Engineer: The target is a putative ATP-dependent zinc protease domain-containing protein from Pseudomonadota.

Target: MLVVGWQERVDLPLLGLTNLKAKIDTGARTSALHATEIVTFERDGMPWVHFHTRFDDDARDTDVECPILERRDVKNTSGIPETRIVIRTKLRIASRLWRIDLSLTERSEMKFRMIVGRTALRRHSILVNPSKRNLTTPTSAGAPDRKRTAT

Starting binder: MSERERRWRERWQAYFAFLFLDEIAEERDVSGFDGEFFPADPNSPAFEEFGEEFLRRNRPKFDRFLERWRKRVQ

Folding the sequences together gives this model.
């Protein structure tokens, strides 16, 4: 049994992304990662995506390339179709590493580059403590210096 | 092929090998595939070497896995 706070530092090792500030959000079904400049291409007969992701709390801007699991057209609340790319990758929290599906979306809320949703948590013996954060980080080193909420 | 392109292809193969291993583990209902069976660091030389050797030994199953993946995104 692993207990996590509502916010944790996580890794996406297959994407080369480490120490991401993530919101653990049981209200969201599917995990999401902030992605911009999304471009698709083919390699070895497989569909791939290239995208940028940026971590506001440490100002990194990272290029990522990975295979596409699926494309899903969904209508937004205005009834306009919106295509979303889903990838399959590995999530690491503490010493635990497991497979998740992750949607790529441009997030207007810049506080969290990653949302860990219900499907990523179920069947992995994970409990969420909504009153705590960073329970899986041994020290406060690398924790957000402060929230970038002064604006 | 440049060194950068070669390293990129090796990471691509490792990426799919890692996902394929999960599928095999589910088929065999084996526990313990985690860190002990797979190196915990996917960027380590041990992980890249494991992926290449694993793929070589399991090429027919891996090819079918890739075919299923391609169909999934159609």
């Amino acid at each position: 049994m692993l207990v996590v706070g509502w916010q944790e530092r996580v890794d996406l090792p297959l994407l080369g992304l480490t120490n991401l500030k993530a919101k653990i959000d049981t209200g969201a079904r599917t995990s999401a990662l902030h992605a911009t400049e999304i471009v698709t291409f083919e390699r070895d007969g497989m569909p791939w995506v290239h995208f940028h992701t940026r971590f506001d709390d440490d100002a990194r801007d990272t290029d990522v390339e990975c295979p596409i699991l699926e494309r899903r057209d969904v209508k937004n609340t205005s009834g306009i179709p919106e295509t979303r790319i889903v990838i399959r990758t590995k999530l690491r929290i503490a010493s635990r590493l497991w497979r998740i599906d992750l949607s790529l979306t441009e997030r207007s809320e810049m506080k969290f580059r990653m949302i860990v949703g219900r499907t990523a948590l179920r069947r992995h013996s994970i409990l969420v403590n909504p009153s705590k954060r960073n329970l899986t980080t041994p020290t406060s080193a690398g924790a957000p210096d402060r929230k970038r909420t002064a604006t | 092929m440049s060194e950068r392109e070669r390293r990129w292809r090796e990471r691509w193969q490792a990426y799919f090998a890692f996902l394929f291993l999960d599928e095999i583990a589910e088929e065999r209902d084996v526990s313990g595939f985690d860190g002990e069976f797979f190196p915990a660091d996917p960027n380590s030389p041990a992980f890249e070497e494991f992926g290449e050797e694993f793929l070589r030994r399991n090429r027919p199953k891996f090819d079918r896995f890739l075919e299923r993946w391609r169909k999934r995104v159609q």

Analyst: Every structure and outcome here comes from prediction rather than measurement.

Engineer: With the starting binder as the template, what does p.Glu26Asp in its first helix do?

Analyst: The template cannot be placed reliably on the target, so Glu26 has no assignable partners. Predicted binding is about the same, and the change is not kept. The shorter Asp26 forms a salt bridge with target Arg99, apparently too little to matter here.

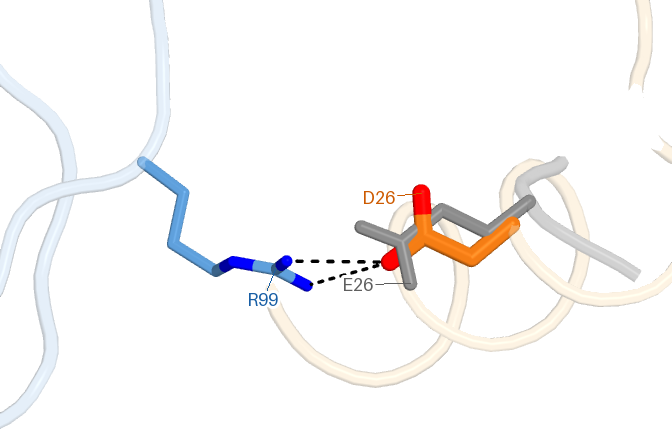
Close-up of p.Glu26Asp with target Arg99, showing the old side chain in gray, the new one in orange and the target in blue. Throughout, dashed lines are the polar contacts of just the one model drawn; the text follows the consensus of the predictions, so the two can differ.

Engineer: What about p.Arg9Tyr + p.Phe16Trp, in the same helix?

Analyst: Neither original residue has known contacts. The predicted effect is negative, and with these large aromatics the binder still has no dependable placement.

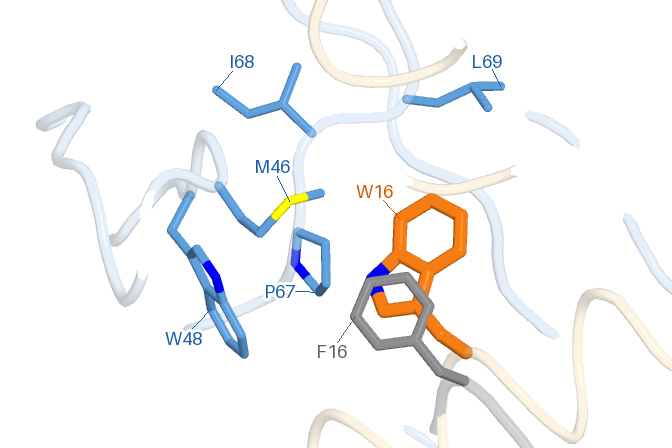
The change p.Phe16Trp with target Met46, Trp48 and Pro67.

Engineer: And p.Phe18Val + p.Leu21Met + p.Arg70Leu, spanning the first and third helices?

Analyst: The old contacts are again unknown. This candidate is predicted to impair binding. Its position stays uncertain, so no single change can be blamed.

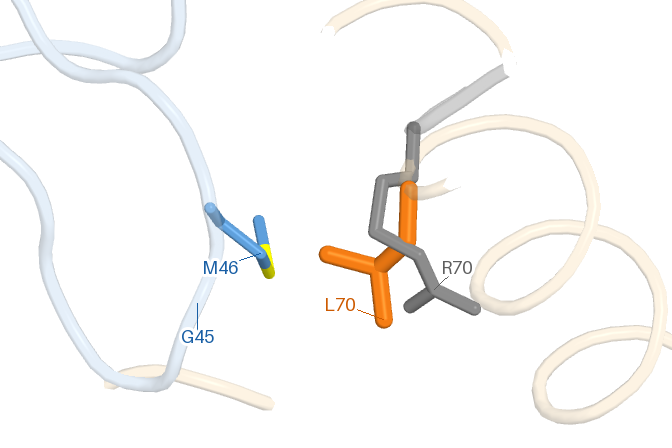
The change p.Arg70Leu with target Gly45 and Met46.

Engineer: How does p.Asp22Leu fare alone?

Analyst: It swaps an acid with unknown partners for a hydrophobic group, and the predicted effect is negative. No reliable interface emerges to explain why.

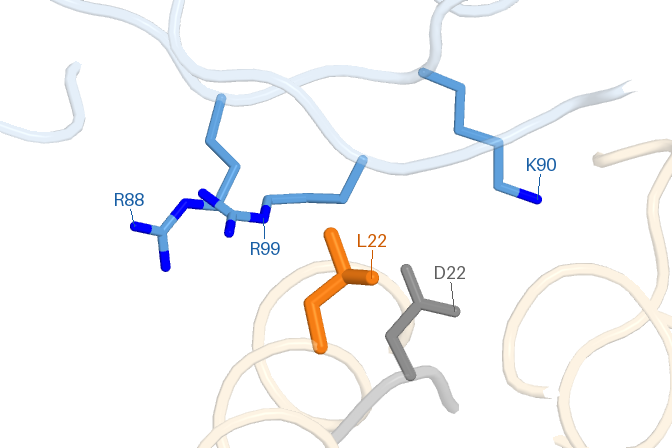
The change p.Asp22Leu with target Arg88, Lys90 and Arg99.

Engineer: What happens with p.Trp8Tyr + p.Tyr15Leu?

Analyst: Two first-helix aromatics, neither with assignable contacts, become smaller. That is predicted to impair binding, and the arrangement remains unresolved.

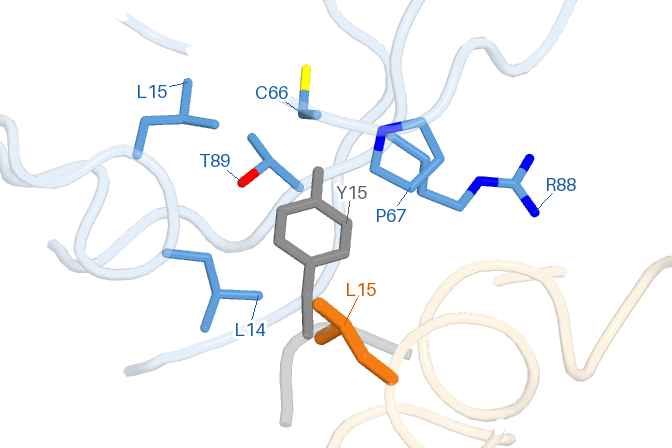
The change p.Tyr15Leu with target Leu14, Leu15 and Pro67.

Engineer: And p.Arg9Leu + p.Tyr15Gln + p.Ala40Ile?

Analyst: These alter two helical positions and a loop, all without established partners. The predicted effect is negative, with no trustworthy contacts to interpret.

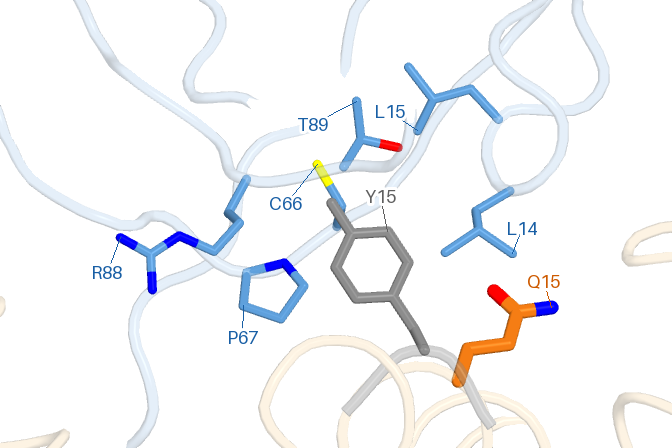
The change p.Tyr15Gln with target Leu14, Pro67 and Arg88.

Engineer: What does p.Arg9Ser + p.Trp12Gly do?

Analyst: It trims two bulky first-helix residues whose contacts are unknown. The pair is predicted to improve binding, and this candidate becomes the template. The binder now has a defined placement, where Ser9 has no consistent partner and Gly12 only grazes target Arg43 and Trp48. Removing bulk may let the helix settle, though neither change is isolated.

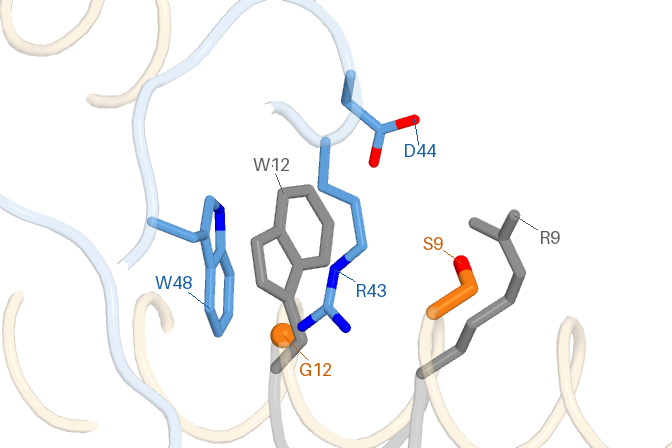
The changes p.Arg9Ser + p.Trp12Gly with target Arg43, Asp44 and Trp48.

Engineer: On that template, what about p.Trp8Leu + p.Asp22Ser + p.Phe38Leu?

Analyst: Trp8 rests against target Arg43 and Glu65, Asp22 forms salt bridges with target Lys90 and Arg99, and Phe38, in the second helix, brushes that lysine. The predicted effect is positive, so all three carry forward. Leu8 meets target Asp44, Ser22 hydrogen-bonds to target Lys90 and lies against Arg99, and Leu38 stays peripheral. Binder Ser9 gains hydrogen bonds to target Asp44, and binder Arg11 reaches target Trp48. These gains may outweigh losing the salt bridges and binder Tyr15's hydrogen bond to target Thr89.

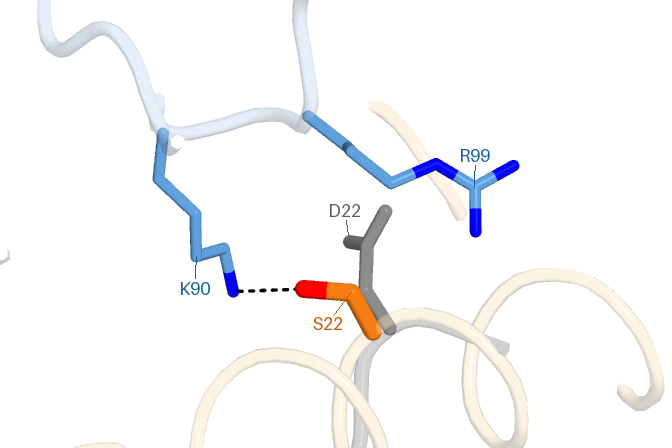
The change p.Asp22Ser with target Lys90 and Arg99.

Engineer: How about p.Leu8Val + p.Arg11Tyr + p.Ser22Arg?

Analyst: The old residues contact target Asp44, Trp48, and Lys90 with Arg99, respectively. The predicted effect is strongly negative, and the binder loses its defined placement. Arg22 might be repelled by the basic target residues, but the other changes could also contribute.

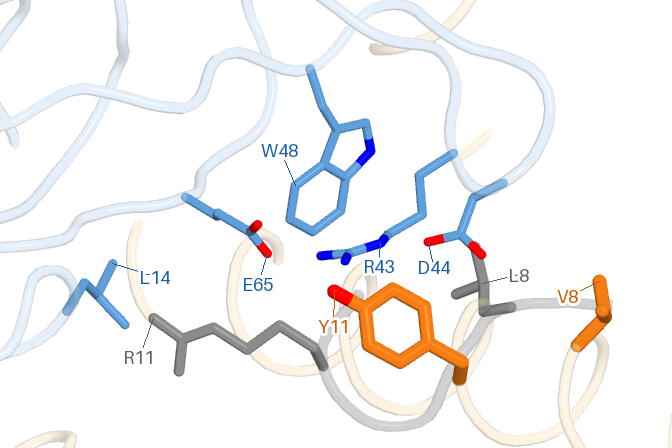
The changes p.Leu8Val + p.Arg11Tyr, overlaid on the template's pose, with target Arg43, Asp44 and Trp48.

Engineer: And p.Leu8Ile + p.Glu26Asp?

Analyst: Leu8 sits against target Asp44, and Glu26 pairs with target Arg99. The combination is predicted to impair binding. Asp26 keeps the salt bridge, but the binder shifts and Ile8 only skims target Arg43. Binder Arg11 leaves target Trp48, while binder Trp69 gains target Met46. Looser first-helix packing may be the cost.

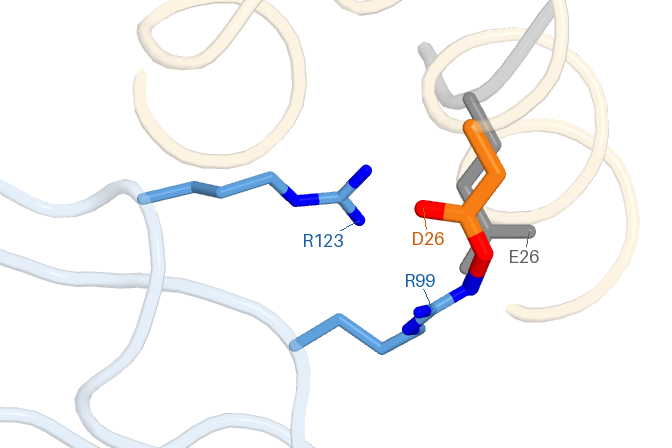
The change p.Glu26Asp with target Arg99 and Arg123, with the old binder overlaid on the new pose.

Engineer: What comes of p.Leu19Ala + p.Arg70Thr?

Analyst: Leu19 nestles against target Leu14 and Arg88, while Arg70 touches target Met46 and hydrogen-bonds to the target's Asp44 backbone. This candidate is predicted to impair binding severely. No reliable placement survives, plausibly because two helices lose support together.

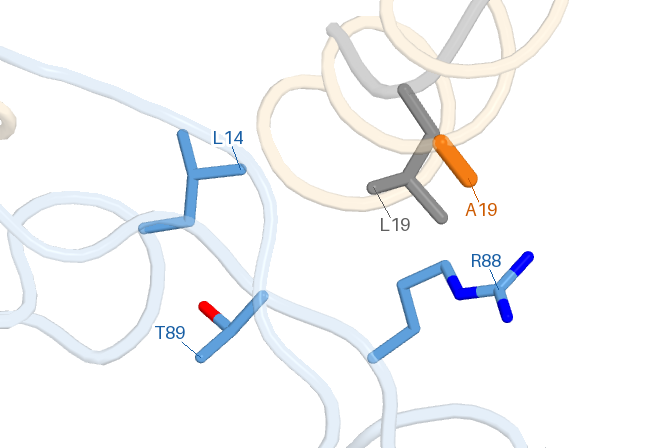
The change p.Leu19Ala with target Leu14, Arg88 and Thr89.

Engineer: What does p.Phe16Leu do?

Analyst: Phe16 covers the hydrophobic target residues Met46 and Pro67. The predicted effect is negative. Leu16 keeps both partners, but binder Leu8, Ser9 and Arg11 lose contacts around target Asp44 and Trp48, perhaps outweighing new ones from binder Tyr15 and Trp69.

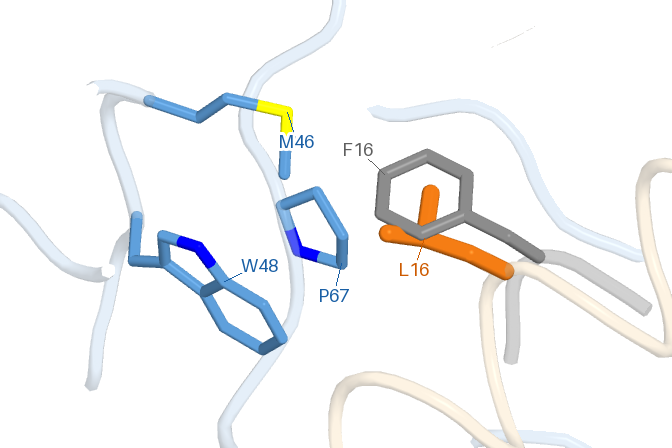
The change p.Phe16Leu with target Met46, Trp48 and Pro67.

Engineer: And p.Phe16Leu + p.Pro39Asp?

Analyst: Phe16 has those same partners, and Pro39, in the second helix, has no steady one. The pair is predicted to improve binding and joins the template. Leu16 retains its contacts, and Asp39 lightly touches target Lys90 and Leu97. The binder shifts, giving up contacts from its Ser9 and Arg11 but pressing its Phe18 against target Arg88, Thr89 and Arg99. Since p.Phe16Leu alone is unfavorable, Asp39 makes the difference here, probably through repositioning.

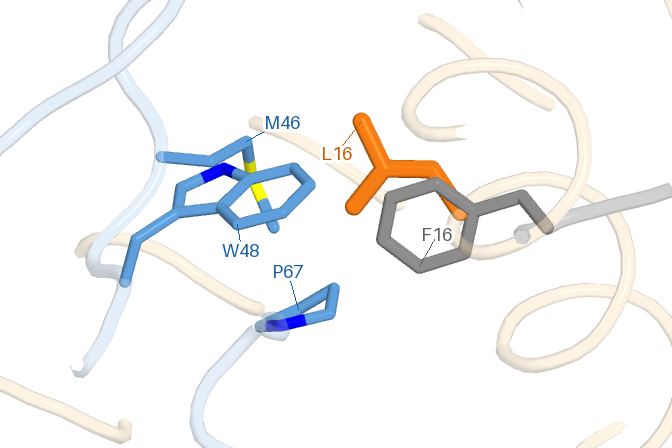
The change p.Phe16Leu in this candidate, with target Met46, Trp48 and Pro67.

Engineer: How does p.Glu26Asp behave on this template?

Analyst: Glu26 now forms a salt bridge with target Arg88. The predicted effect is positive, and the change is kept. Asp26 bridges to both target Arg88 and Arg99, and binder Asp41 gains contact with target Leu97. The shorter acid seems to suit this particular placement, which could explain why it brings no evident gain in the earlier candidates.

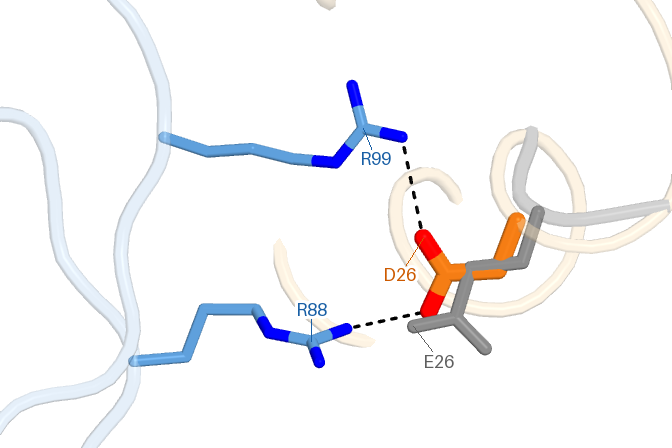
The change p.Glu26Asp with target Arg88 and Arg99.

Engineer: What about p.Gly35Glu + p.Val73Ala?

Analyst: Gly35 has no lasting contact. Val73, in the third helix, lies against target Pro47 and Ile68, and its backbone hydrogen-bonds to target Arg71. The changes are predicted to impair binding. Glu35 finds no partner, Ala73 loses target Ile68, and binder Gln13 loses its hydrogen bond to target Asp44. Reduced hydrophobic coverage may contribute.

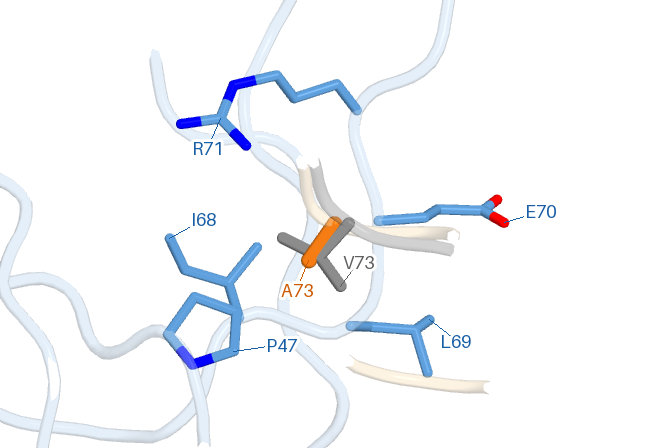
The change p.Val73Ala with target Pro47, Ile68 and Arg71.

Engineer: And p.Phe18Val + p.Glu52Ala?

Analyst: Phe18 spans target Leu14, Arg88, Thr89, Lys90 and Arg99, whereas Glu52 has no regular partner. The predicted effect is strongly negative. Val18 reaches only target Leu14, and the binder shifts, losing hydrogen bonds from its Arg11 and Gln13. The missing ring is a likely cause, though it is not isolated.

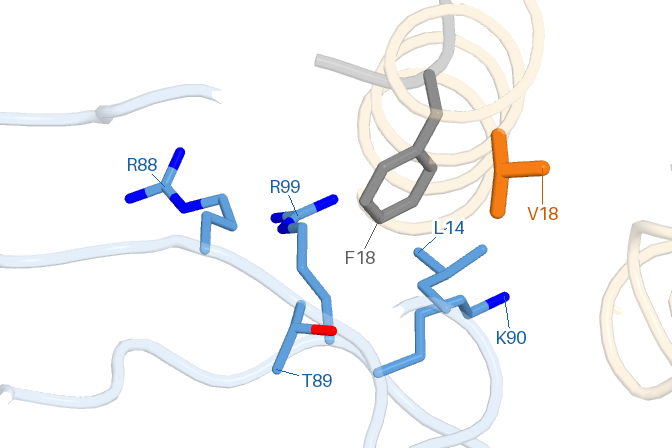
The change p.Phe18Val with target Leu14, Arg88, Lys90 and Arg99.

Engineer: What about p.Phe18Val + p.Val73Ala?

Analyst: Phe18 spans that same patch, and Val73 covers target Pro47 and Ile68. This candidate is predicted to impair binding. Both smaller residues lose packing, although Ala73 adds a backbone hydrogen bond with target Leu69. As the binder shifts, its Leu19 moves onto target Leu14, Thr89 and Arg99, perhaps partly replacing the ring and making the loss milder than the previous one.

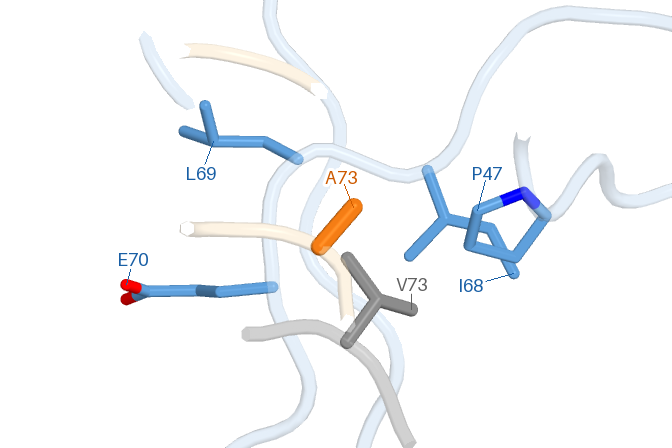
The change p.Val73Ala with target Pro47, Ile68 and Leu69.

Engineer: Which design comes out best overall?

Analyst: The template carrying p.Trp8Leu + p.Arg9Ser + p.Trp12Gly + p.Phe16Leu + p.Asp22Ser + p.Glu26Asp + p.Phe38Leu + p.Pro39Asp. This set is predicted to improve binding greatly over the start, with a confidently modelled interface.

Final binder: MSERERRLSERGQAYLAFLFLSEIADERDVSGFDGEFLDADPNSPAFEEFGEEFLRRNRPKFDRFLERWRKRVQ

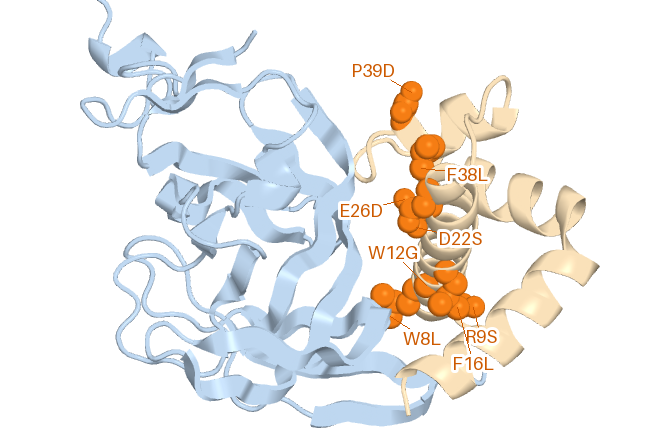
The whole final complex, with the target pale blue, the binder pale orange and side chains that differ from the start as orange spheres.

Engineer: So what does this target want from a binder?

Analyst: The predictions favor an aromatic and hydrophobic face on the first helix. Binder Tyr15, Leu16, Phe18 and Leu19 cover target Leu14, Met46, Pro67 and the stretch from Arg88 to Lys90, with a broad ring apparently preferred at 18. Beside them, a small hydrogen-bonding Ser22 meets target Arg88, and a short acidic Asp26 pairs with target Arg88 and Arg99.

On the third helix, the binder's hydrophobic Leu66, Trp69 and Val73 cover target Met46, Pro47 and Ile68. Polar links complete the interface: binder Arg11 and Arg70 to the target backbone, binder Gln13 to target Asp44, and binder Asp41 to target Arg92.

The predictions argue against shrinking binder positions 18, 19, 70 and 73, restoring bulk at 9 and 12, or putting a positive charge at 22, although each warning rests on combined changes. The best choices at 16 and 26 appear to depend on how the binder sits.